# Side-chain replacements in a minibinder against a cyclic nucleotide-binding protein

The target is a cyclic nucleotide-binding protein from Betaproteobacteria.

Target sequence: MSRLVTALLAGCFAAASAQAGALVDLSAEASRLAANDMVRASVFSEVSGNNPAELARRVNADIAEALKLIRAKAGVTVKSGNQSTYPVYGPAQKIDGWRMRSELLIESKDLGAVSELLGKLQQMRLAVGAVNQLPSPETRRQVEDETTREAIRAFQSRAAVVGEQLGKTWKIKQLNIQQGGGMPVPMMRASRGVMLAADAAPAPLEAGESLLTTNISGQIELAD

Starting binder sequence: SLMEKFRELAEADGVPIESVEQEVQQAINMYADGLISEDEAIAEVRDALEDWRSRNATINFDD

A model of the two together, with the target as the first chain:
């Protein structure tokens, strides 16, 4: 139990941390722009009143009618959106009623089809919420395959630098691949005042791009 | 039950069902209100699970 034994153990600890079997955590990423070739529009029914059960019936009737119209349109996809109920406050911050809202999401590559549907839906007491553009699933997949390839290559390059500097070989123990980006981008409307009153003509929309990113995190094992 | 079918889909894809909790709740709410069929609710959750699986991967390289 002399100081020499303690010094030897400390030296062995430093050597062991640099030797075979050491694990190293690394990360890399790659990004590419993807064309926003799809439109996503939200439509909703919103009603107010004192009886939540009656509000639900009114909202659900509007949504059921809208679903029938949307499903009849070729080249358009519909998804369920949020449903929420809020208290409405009057004087003295006391509840003075309820507001109920239910939302559908309409997606299509065909801007004209979406514009036509939005006009018809407004005639059925639905309101138009956000109208956004984003990469279609096909475009997203194409670009993400490329960013994944690039991110893996970048990860391997970083691992090789570590191995070279430490005089070690390396092998991958684990990879985690996460893909993100492509947030919907709001679309500019040419005629904002006419959408509530009648069937709207298709609004001019500007195509854009979204940044898609693949993040790779992983672990390598160093060996002699 | 519908929730039981969702769990079966998640297990088959190797996806934690908690990862798509929002989509599950939305589909359940719409189905319970009679706005979509059971098959439509299953389709929405299946699509959400597939999207999550395609965007998240862990690869272990065991010797």
């Amino acid at each position: 139990m002399s100081r020499l034994v303690t010094a030897l153990l400390a030296g062995c600890f430093a050597a062991a941390s640099a030797q075979a079997g050491a694990l190293v955590d690394l990360s890399a990423e790659a990004s590419r722009l993807a064309a926003n070739d799809m439109v996503r529009a939200s439509v909703f029914s919103e009603v107010s009143g004192n009886n939540p059960a009656e509000l639900a019936r009114r909202v659900n009737a509007d949504i059921a009618e809208a679903l029938k119209l949307i499903r009849a349109k070729a080249g358009v996809t519909v998804k369920s959106g949020n449903q929420s109920t809020y208290p409405v406050y009057g004087p003295a911050q006391k509840i003075d009623g309820w507001r109920m809202r239910s939302e559908l999401l309409i997606e299509s590559k065909d801007l004209g089809a979406v514009s036509e549907l939005l006009g018809k839906l407004q005639q059925m007491r639905l309101a138009v919420g956000a109208v956004n553009q984003l990469p279609s699933p096909e475009t997203r997949r194409q670009v993400e395959d490329e960013t994944t390839r690039e991110a893996i290559r970048a990860f391997q390059s970083r691992a090789a630098v570590v191995g070279e500097q430490l005089g070690k070989t390396w092998k991958i123990k684990q990879l985690n691949i996460q893909q993100g980006g492509g947030m919907p981008v709001p679309m500019m409307r040419a005629s904002r005042g006419v959408m509530l009153a009648a069937d709207a003509a298709p609004a001019p929309l500007e195509a854009g791009e979204s940044l898609l990113t693949t993040n790779i995190s992983g672990q390598i094992e160093l060996a002699d | 039950s519908l929730m039981e079918k969702f769990r079966e889909l998640a297990e088959a894809d190797g996806v934690p069902i908690e990862s798509v909790e929002q989509e599950v709740q939305q589909a359940i709410n719409m189905y319970a209100d009679g706005l979509i069929s059971e098959d439509e609710a299953i389709a929405e959750v299946r699509d959400a699970l597939e999207d999550w699986r395609s965007r998240n991967a862990t690869i272990n390289f065991d010797d």

All structures and binding outcomes here are computed predictions, and none comes from a measurement.

## 1. S54Y

Binder S54, in helix 3, only grazes target Q179. The S54Y mutant is a better predicted binder and becomes the best design so far. The tyrosine rests against target R141 and E144 and hydrogen-bonds to D145 and the R141 backbone, while binder D51 gains a salt bridge to target R140. The long ring probably reaches a target helix that serine cannot.

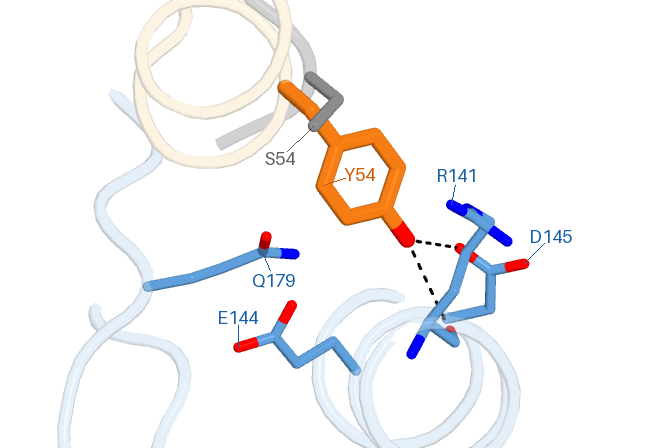
S54Y beside target R141, E144, D145 and Q179, with the old side chain gray, the new one orange and target residues blue. In every panel, a dashed line is a polar contact in that particular model; the text counts only contacts that most of the models share.

## 2. D13R, M30H and D33S

Binder D13, in helix 1, has no lasting target contact. In helix 2, M30 lies against target Q83, and D33 against target N60. Together, the replacements give a better predicted binder and are carried forward. H30 hydrogen-bonds to target S80 and S102, and S33 to target Q83, while R13 stays unengaged. The new bonds plausibly suit this polar surface, although no replacement is tested alone.

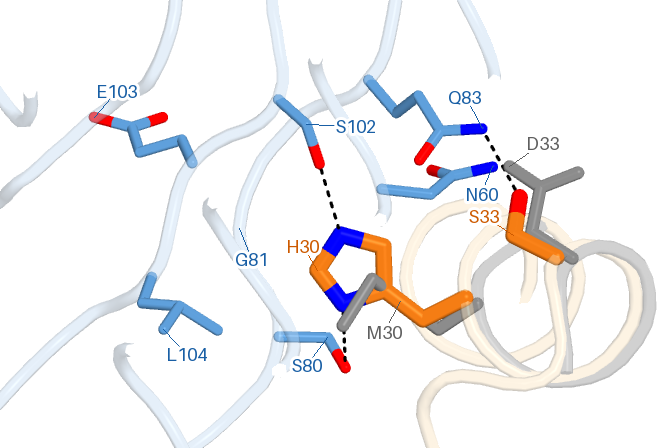
M30H and D33S near target N60, S80, Q83 and S102.

## 3. R55E, I59L and N60L

Binder R55, in helix 3, pairs its backbone with target Q179 and sits near the like-charged R140. In the binder's strand, I59 pairs with target L175, and N60 hydrogen-bonds to target Q174. This mutant is a far poorer predicted binder and is dropped. Backbone pairing survives, and E55 forms a salt bridge with target R140, but it also approaches the negative E144. L60 touches target Q174 without a hydrogen bond. Repulsion, the lost bond or the altered shape at position 59 could each contribute.

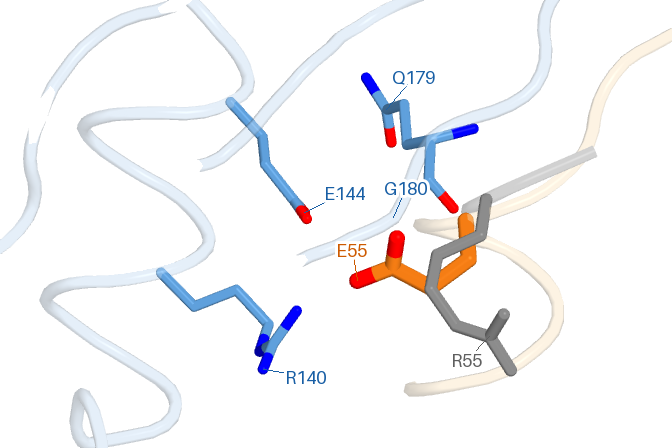
R55E with target R140, E144 and Q179.

## 4. S33A, N60S and D63S

Binder S33 and N60 hydrogen-bond to target Q83 and Q174 respectively, and the terminal D63 forms a salt bridge with target K173. The result is a poorer predicted binder, which is not kept. These polar interactions all disappear, and binder F61 loses contact with target L175. S63 now touches target K171, apparently too little compensation.

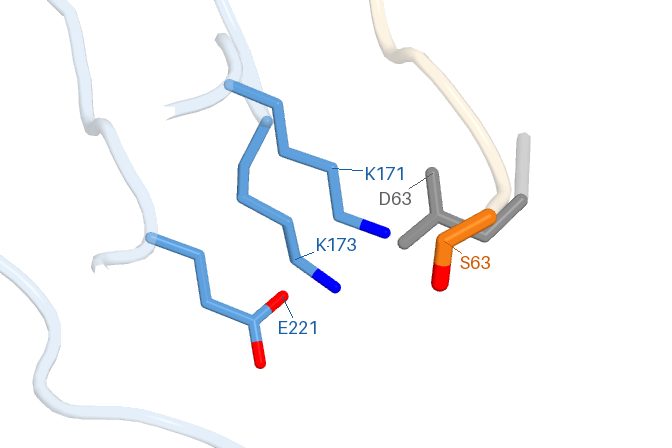
D63S with target K171, K173 and E221.

## 5. R55S and F61Y

Binder R55 leans on target Q179, while F61, in the strand, nestles against target I172, K173 and L175. Replacing both makes a poorer predicted binder, so neither change stays. The backbone bonds remain, but S55 loses the packing against target Q179, and Y61 that against target L175. Either loss may matter.

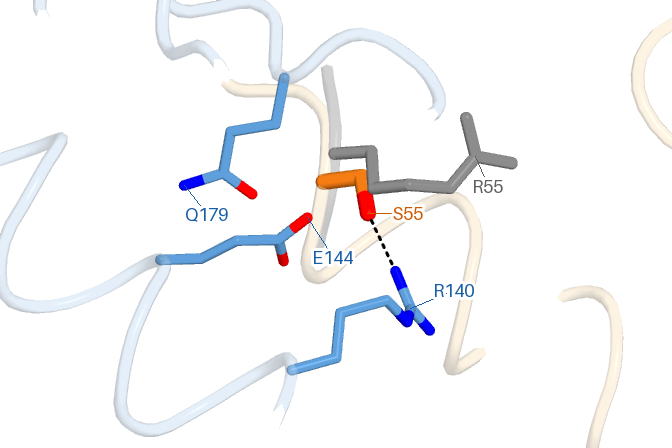
R55S beside target R140, E144 and Q179.

## 6. A27L

Binder A27, in helix 2, makes only glancing contact with target S80. A27L is set aside as a poorer predicted binder. Leucine adds no real contact, and hydrogen bonds vanish between binder Q26 and target N82 and between binder E44 and target S80. Its bulk probably disturbs these neighbors.

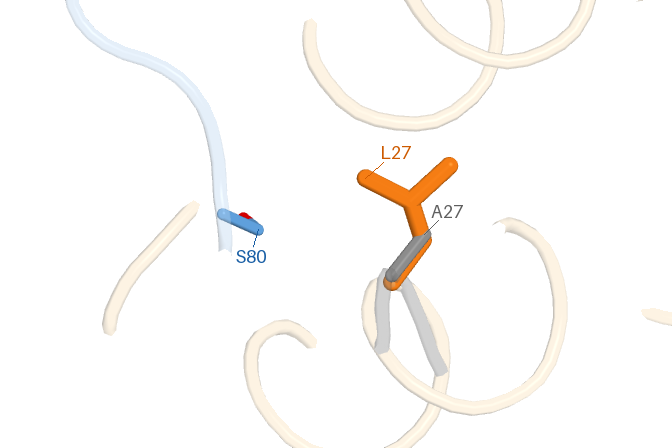
A27L next to target S80.

## 7. F61M

The ring of binder F61 contacts target I172, K173 and L175. With methionine here, the design is a poorer predicted binder, and phenylalanine stays. Like tyrosine in mutant 5, methionine keeps the backbone pairing but misses target L175, suggesting that this hydrophobic contact matters. Binder H30 and S33 also lose contacts with target Q83.

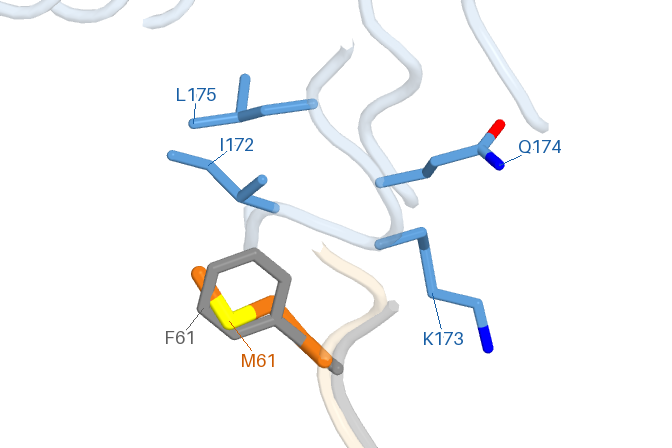
F61M against target I172, K173, Q174 and L175.

## 8. A57L

Binder A57, in the strand, shares a backbone hydrogen bond with target I177. The mutant is about as good a predicted binder as the best design so far, which keeps its alanine. Leucine preserves the bond and adds packing against target I177, so extra contact here seems to offer little.

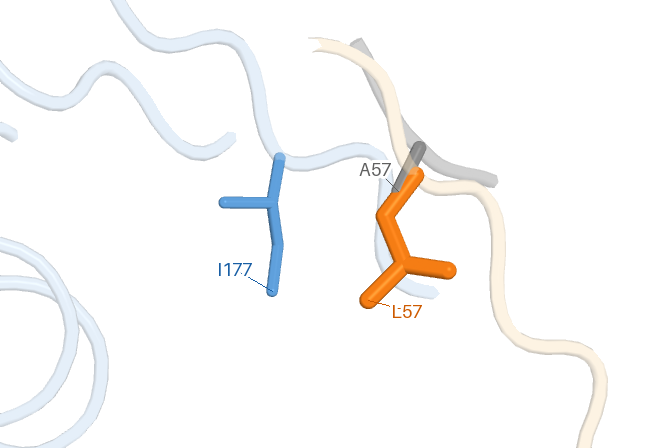
A57L next to target I177.

## 9. N29L, A57N and I59S

Binder N29, in helix 2, touches target Q83, while A57 and I59 pair with target I177 and L175. A far poorer predicted binder results and is discarded. It adopts a different pose, with L29 against target Q83 and S84 and no stable contact from N57 or S59. Polar side chains may undermine the strand pairing, though L29 could also drive the shift.

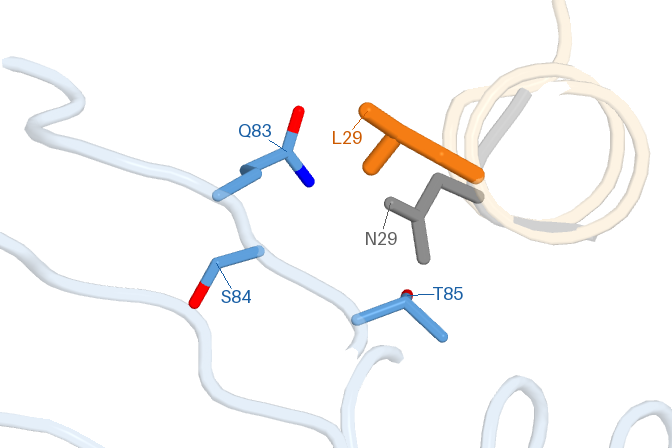
N29L near target Q83, S84 and T85, with the old binder superimposed on the mutant's pose.

## 10. E44Y

Binder E44, in helix 3, lies against target K79 and S80 and hydrogen-bonds to the backbone and side chain of S80. E44Y is a far poorer predicted binder, so glutamate remains. Tyrosine keeps the backbone bond but loses the packing and side-chain bond with target S80. The ring probably fits badly where a carboxylate fits well.

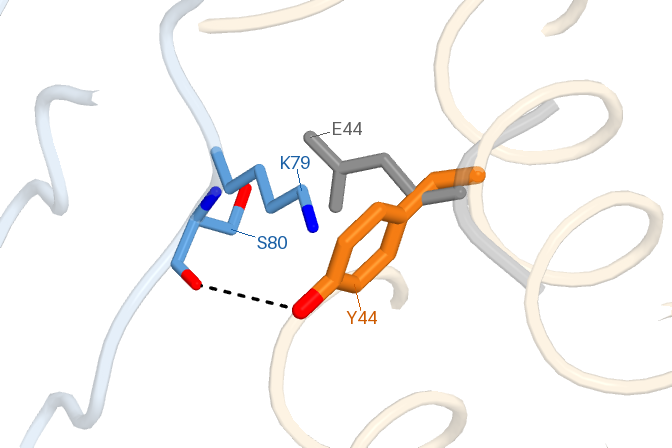
E44Y with target K79 and S80.

## 11. D51I and I59F

Binder D51, in helix 3, forms a salt bridge with target R140, and I59 pairs with target L175. This combination is a poorer predicted binder and goes no further. F59 adds contact with target I177, but the salt bridge disappears, as does the bond from binder Y54 to the target R141 backbone. The losses may outweigh the added packing.

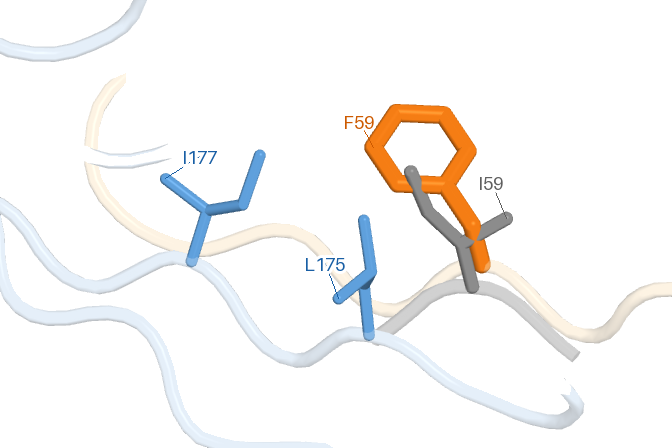
I59F beside target L175 and I177.

## 12. Q26N and R53A

Binder Q26, in helix 2, touches target S80 and G81 and hydrogen-bonds to N82. Binder R53, in helix 3, has no persistent target partner. The mutant is a better predicted binder and takes over as the best design so far. The shorter N26 keeps the packing and bonds to the target S80 backbone instead. That may be a better fit, although an indirect effect of A53, also out of contact, cannot be excluded.

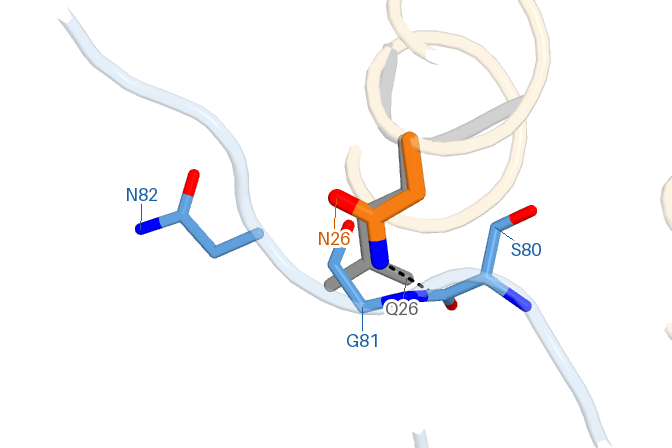
Q26N with target S80, G81 and N82.

## 13. L35R, E44M and Y54A

Binder L35, in a loop, sits against target N60, I63 and A64. E44 bonds to target S80, and Y54 to target R141 and D145. Changing all three yields a far poorer predicted binder, which is rejected. It cannot be placed reliably on the target, so its contacts are unknown. Disrupting separate patches at once is a likely cause.

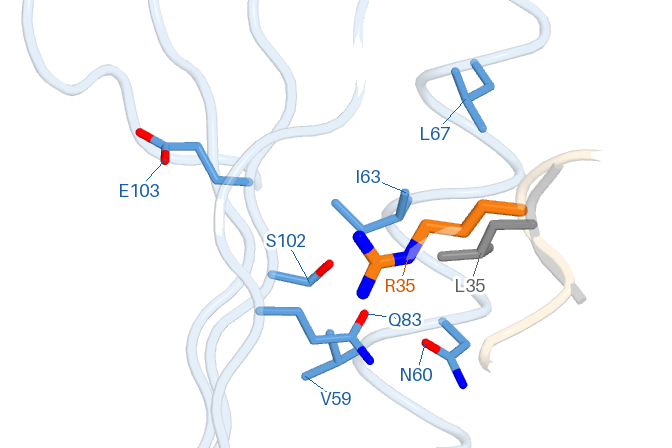
L35R near target N60, I63 and L67, with the mutant superimposed on the earlier design's pose.

## 14. A27E, Y54F and I59V

Binder A27 brushes target S80, Y54 bonds to target R141 and D145, and I59 pairs with target L175. The mutant is not retained, being a far poorer predicted binder. V59 still pairs, but F54, lacking the hydroxyl, scarcely meets the target helix. E27 bonds to target S80 while binder E44 loses its bonds there, hinting at competition. These effects cannot be separated.

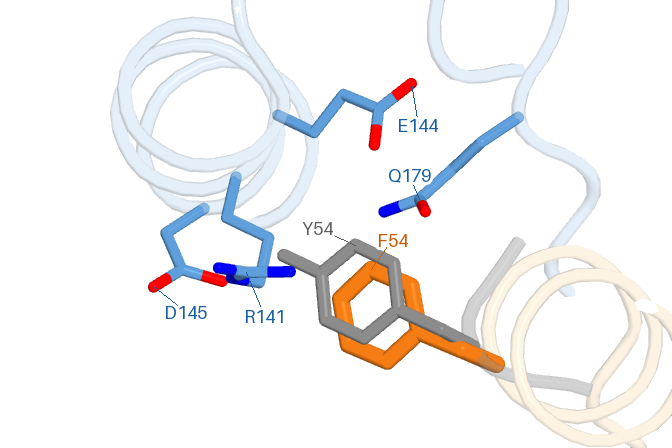
Y54F beside target R141, E144, D145 and Q179.

## 15. E44K

Binder E44 hydrogen-bonds to target S80, next to K79. Reversing its charge produces a far poorer predicted binder, and glutamate is kept. No dependable binding arrangement emerges. Lysine's side chain cannot accept hydrogen bonds and is probably repelled by target K79.

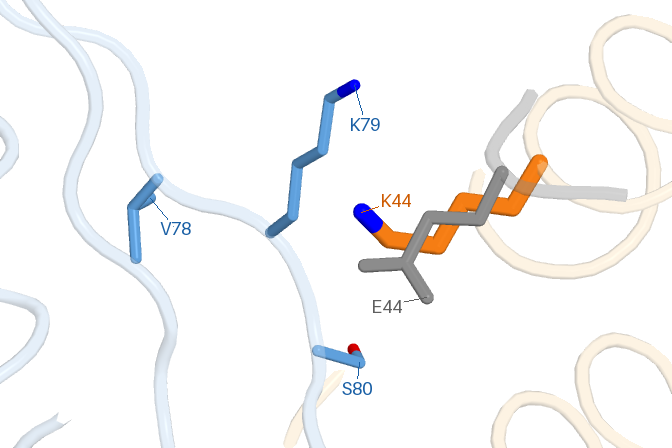
E44K with target V78, K79 and S80.

## 16. M3E and H30F

Binder M3, in helix 1, makes no regular target contact, while H30 bonds to target S80 and S102. The mutant is neither a clearly better nor a clearly poorer predicted binder, and is not adopted. F30 lies against target I63, S80, Q83 and L104. This packing may offset the loss of histidine's bonds and of the bond from binder S33 to target Q83.

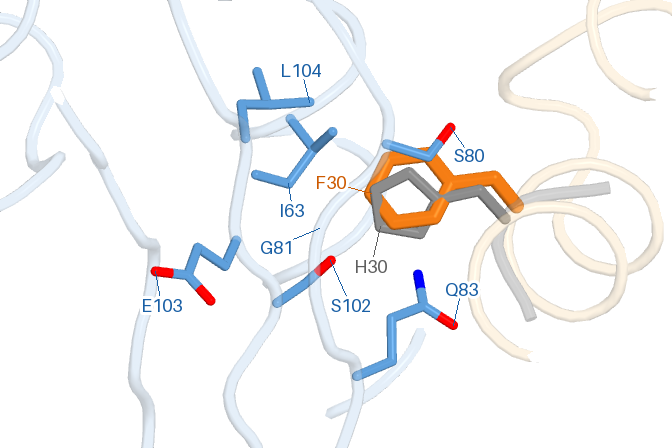
H30F among target I63, S80, Q83, S102 and L104.

## 17. N26I

Binder N26 hydrogen-bonds to the target S80 backbone. Isoleucine makes the design a far poorer predicted binder, so asparagine stays. I26 touches target S80, G81 and N82 without that bond, and binder H30 trades its bond to target S102 for one to the G81 backbone. An amide, which glutamine also offers, seems important in this polar network.

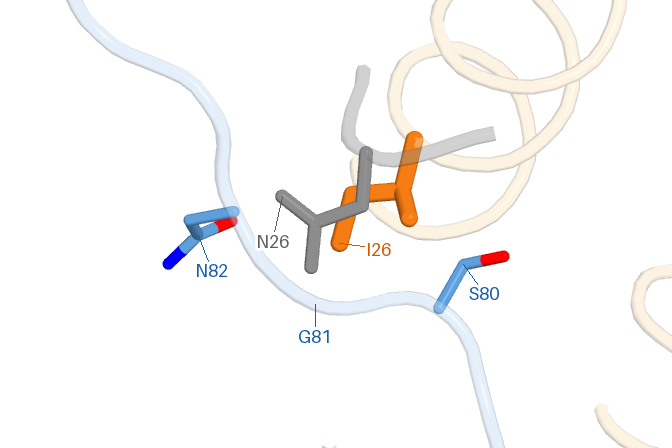
N26I against target S80, G81 and N82.

## 18. E44Q, R55Y and N60E

Binder E44 bonds to target S80, R55 to target Q179, and N60 to target Q174. This mutant is a poorer predicted binder, leaving the best design so far unchanged. Q44 keeps its hydrogen bonds but loses the charge and the packing against target S80, and E60 no longer bonds to target Q174. Y55 gains a bond to target R140 and packing against R140 and E144, which apparently fail to compensate.

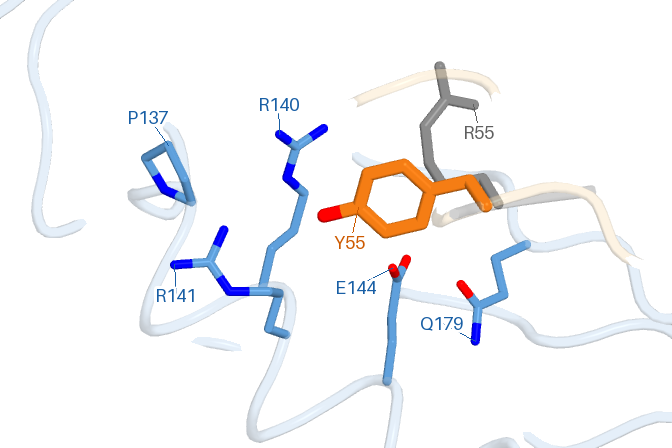
R55Y among target R140, R141, E144 and Q179.

## The final design and what the target wants

The best design overall is mutant 12, which carries D13R, Q26N, M30H, D33S, R53A and S54Y. It is a far better predicted binder than the start, with a confidently modelled interface.

Final sequence: SLMEKFRELAEARGVPIESVEQEVQNAINHYASGLISEDEAIAEVRDALEDWAYRNATINFDD

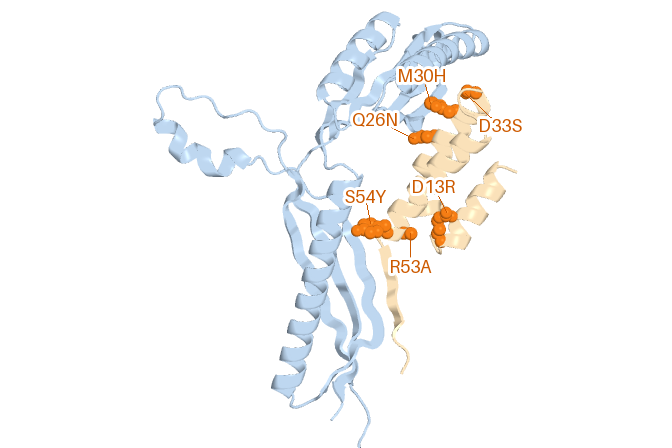
The final complex, with the target pale blue, the binder pale orange and side chains that differ from the start as orange spheres.

Around target S80, the predictions favor a hydrogen-bond network built on binder E44 and N26, with a small residue at 27 leaving them room. Binder position 30 accepts histidine or, apparently, phenylalanine, and S33 supplies a bond to target Q83. Against the target helices, the favored design uses Y54 to reach target R141 and D145, and L35 to cover target I63 and A64. Binder E40 and D51 form salt bridges with target R71 and R140. Of these helix-facing positions, only 54 is tested alone.

The predictions also favor keeping binder residues 55 to 61 paired with the target strand from K173 to Q179, with alanine or leucine at 57, isoleucine at 59, a hydrogen-bonding asparagine at 60 and phenylalanine at 61. They disfavor a positive or aromatic residue at 44, isoleucine at 26 and bulk at 27, and, less certainly, polar replacements at 57 and 59. Trading an established hydrogen bond for hydrophobic contact at best breaks even in these models.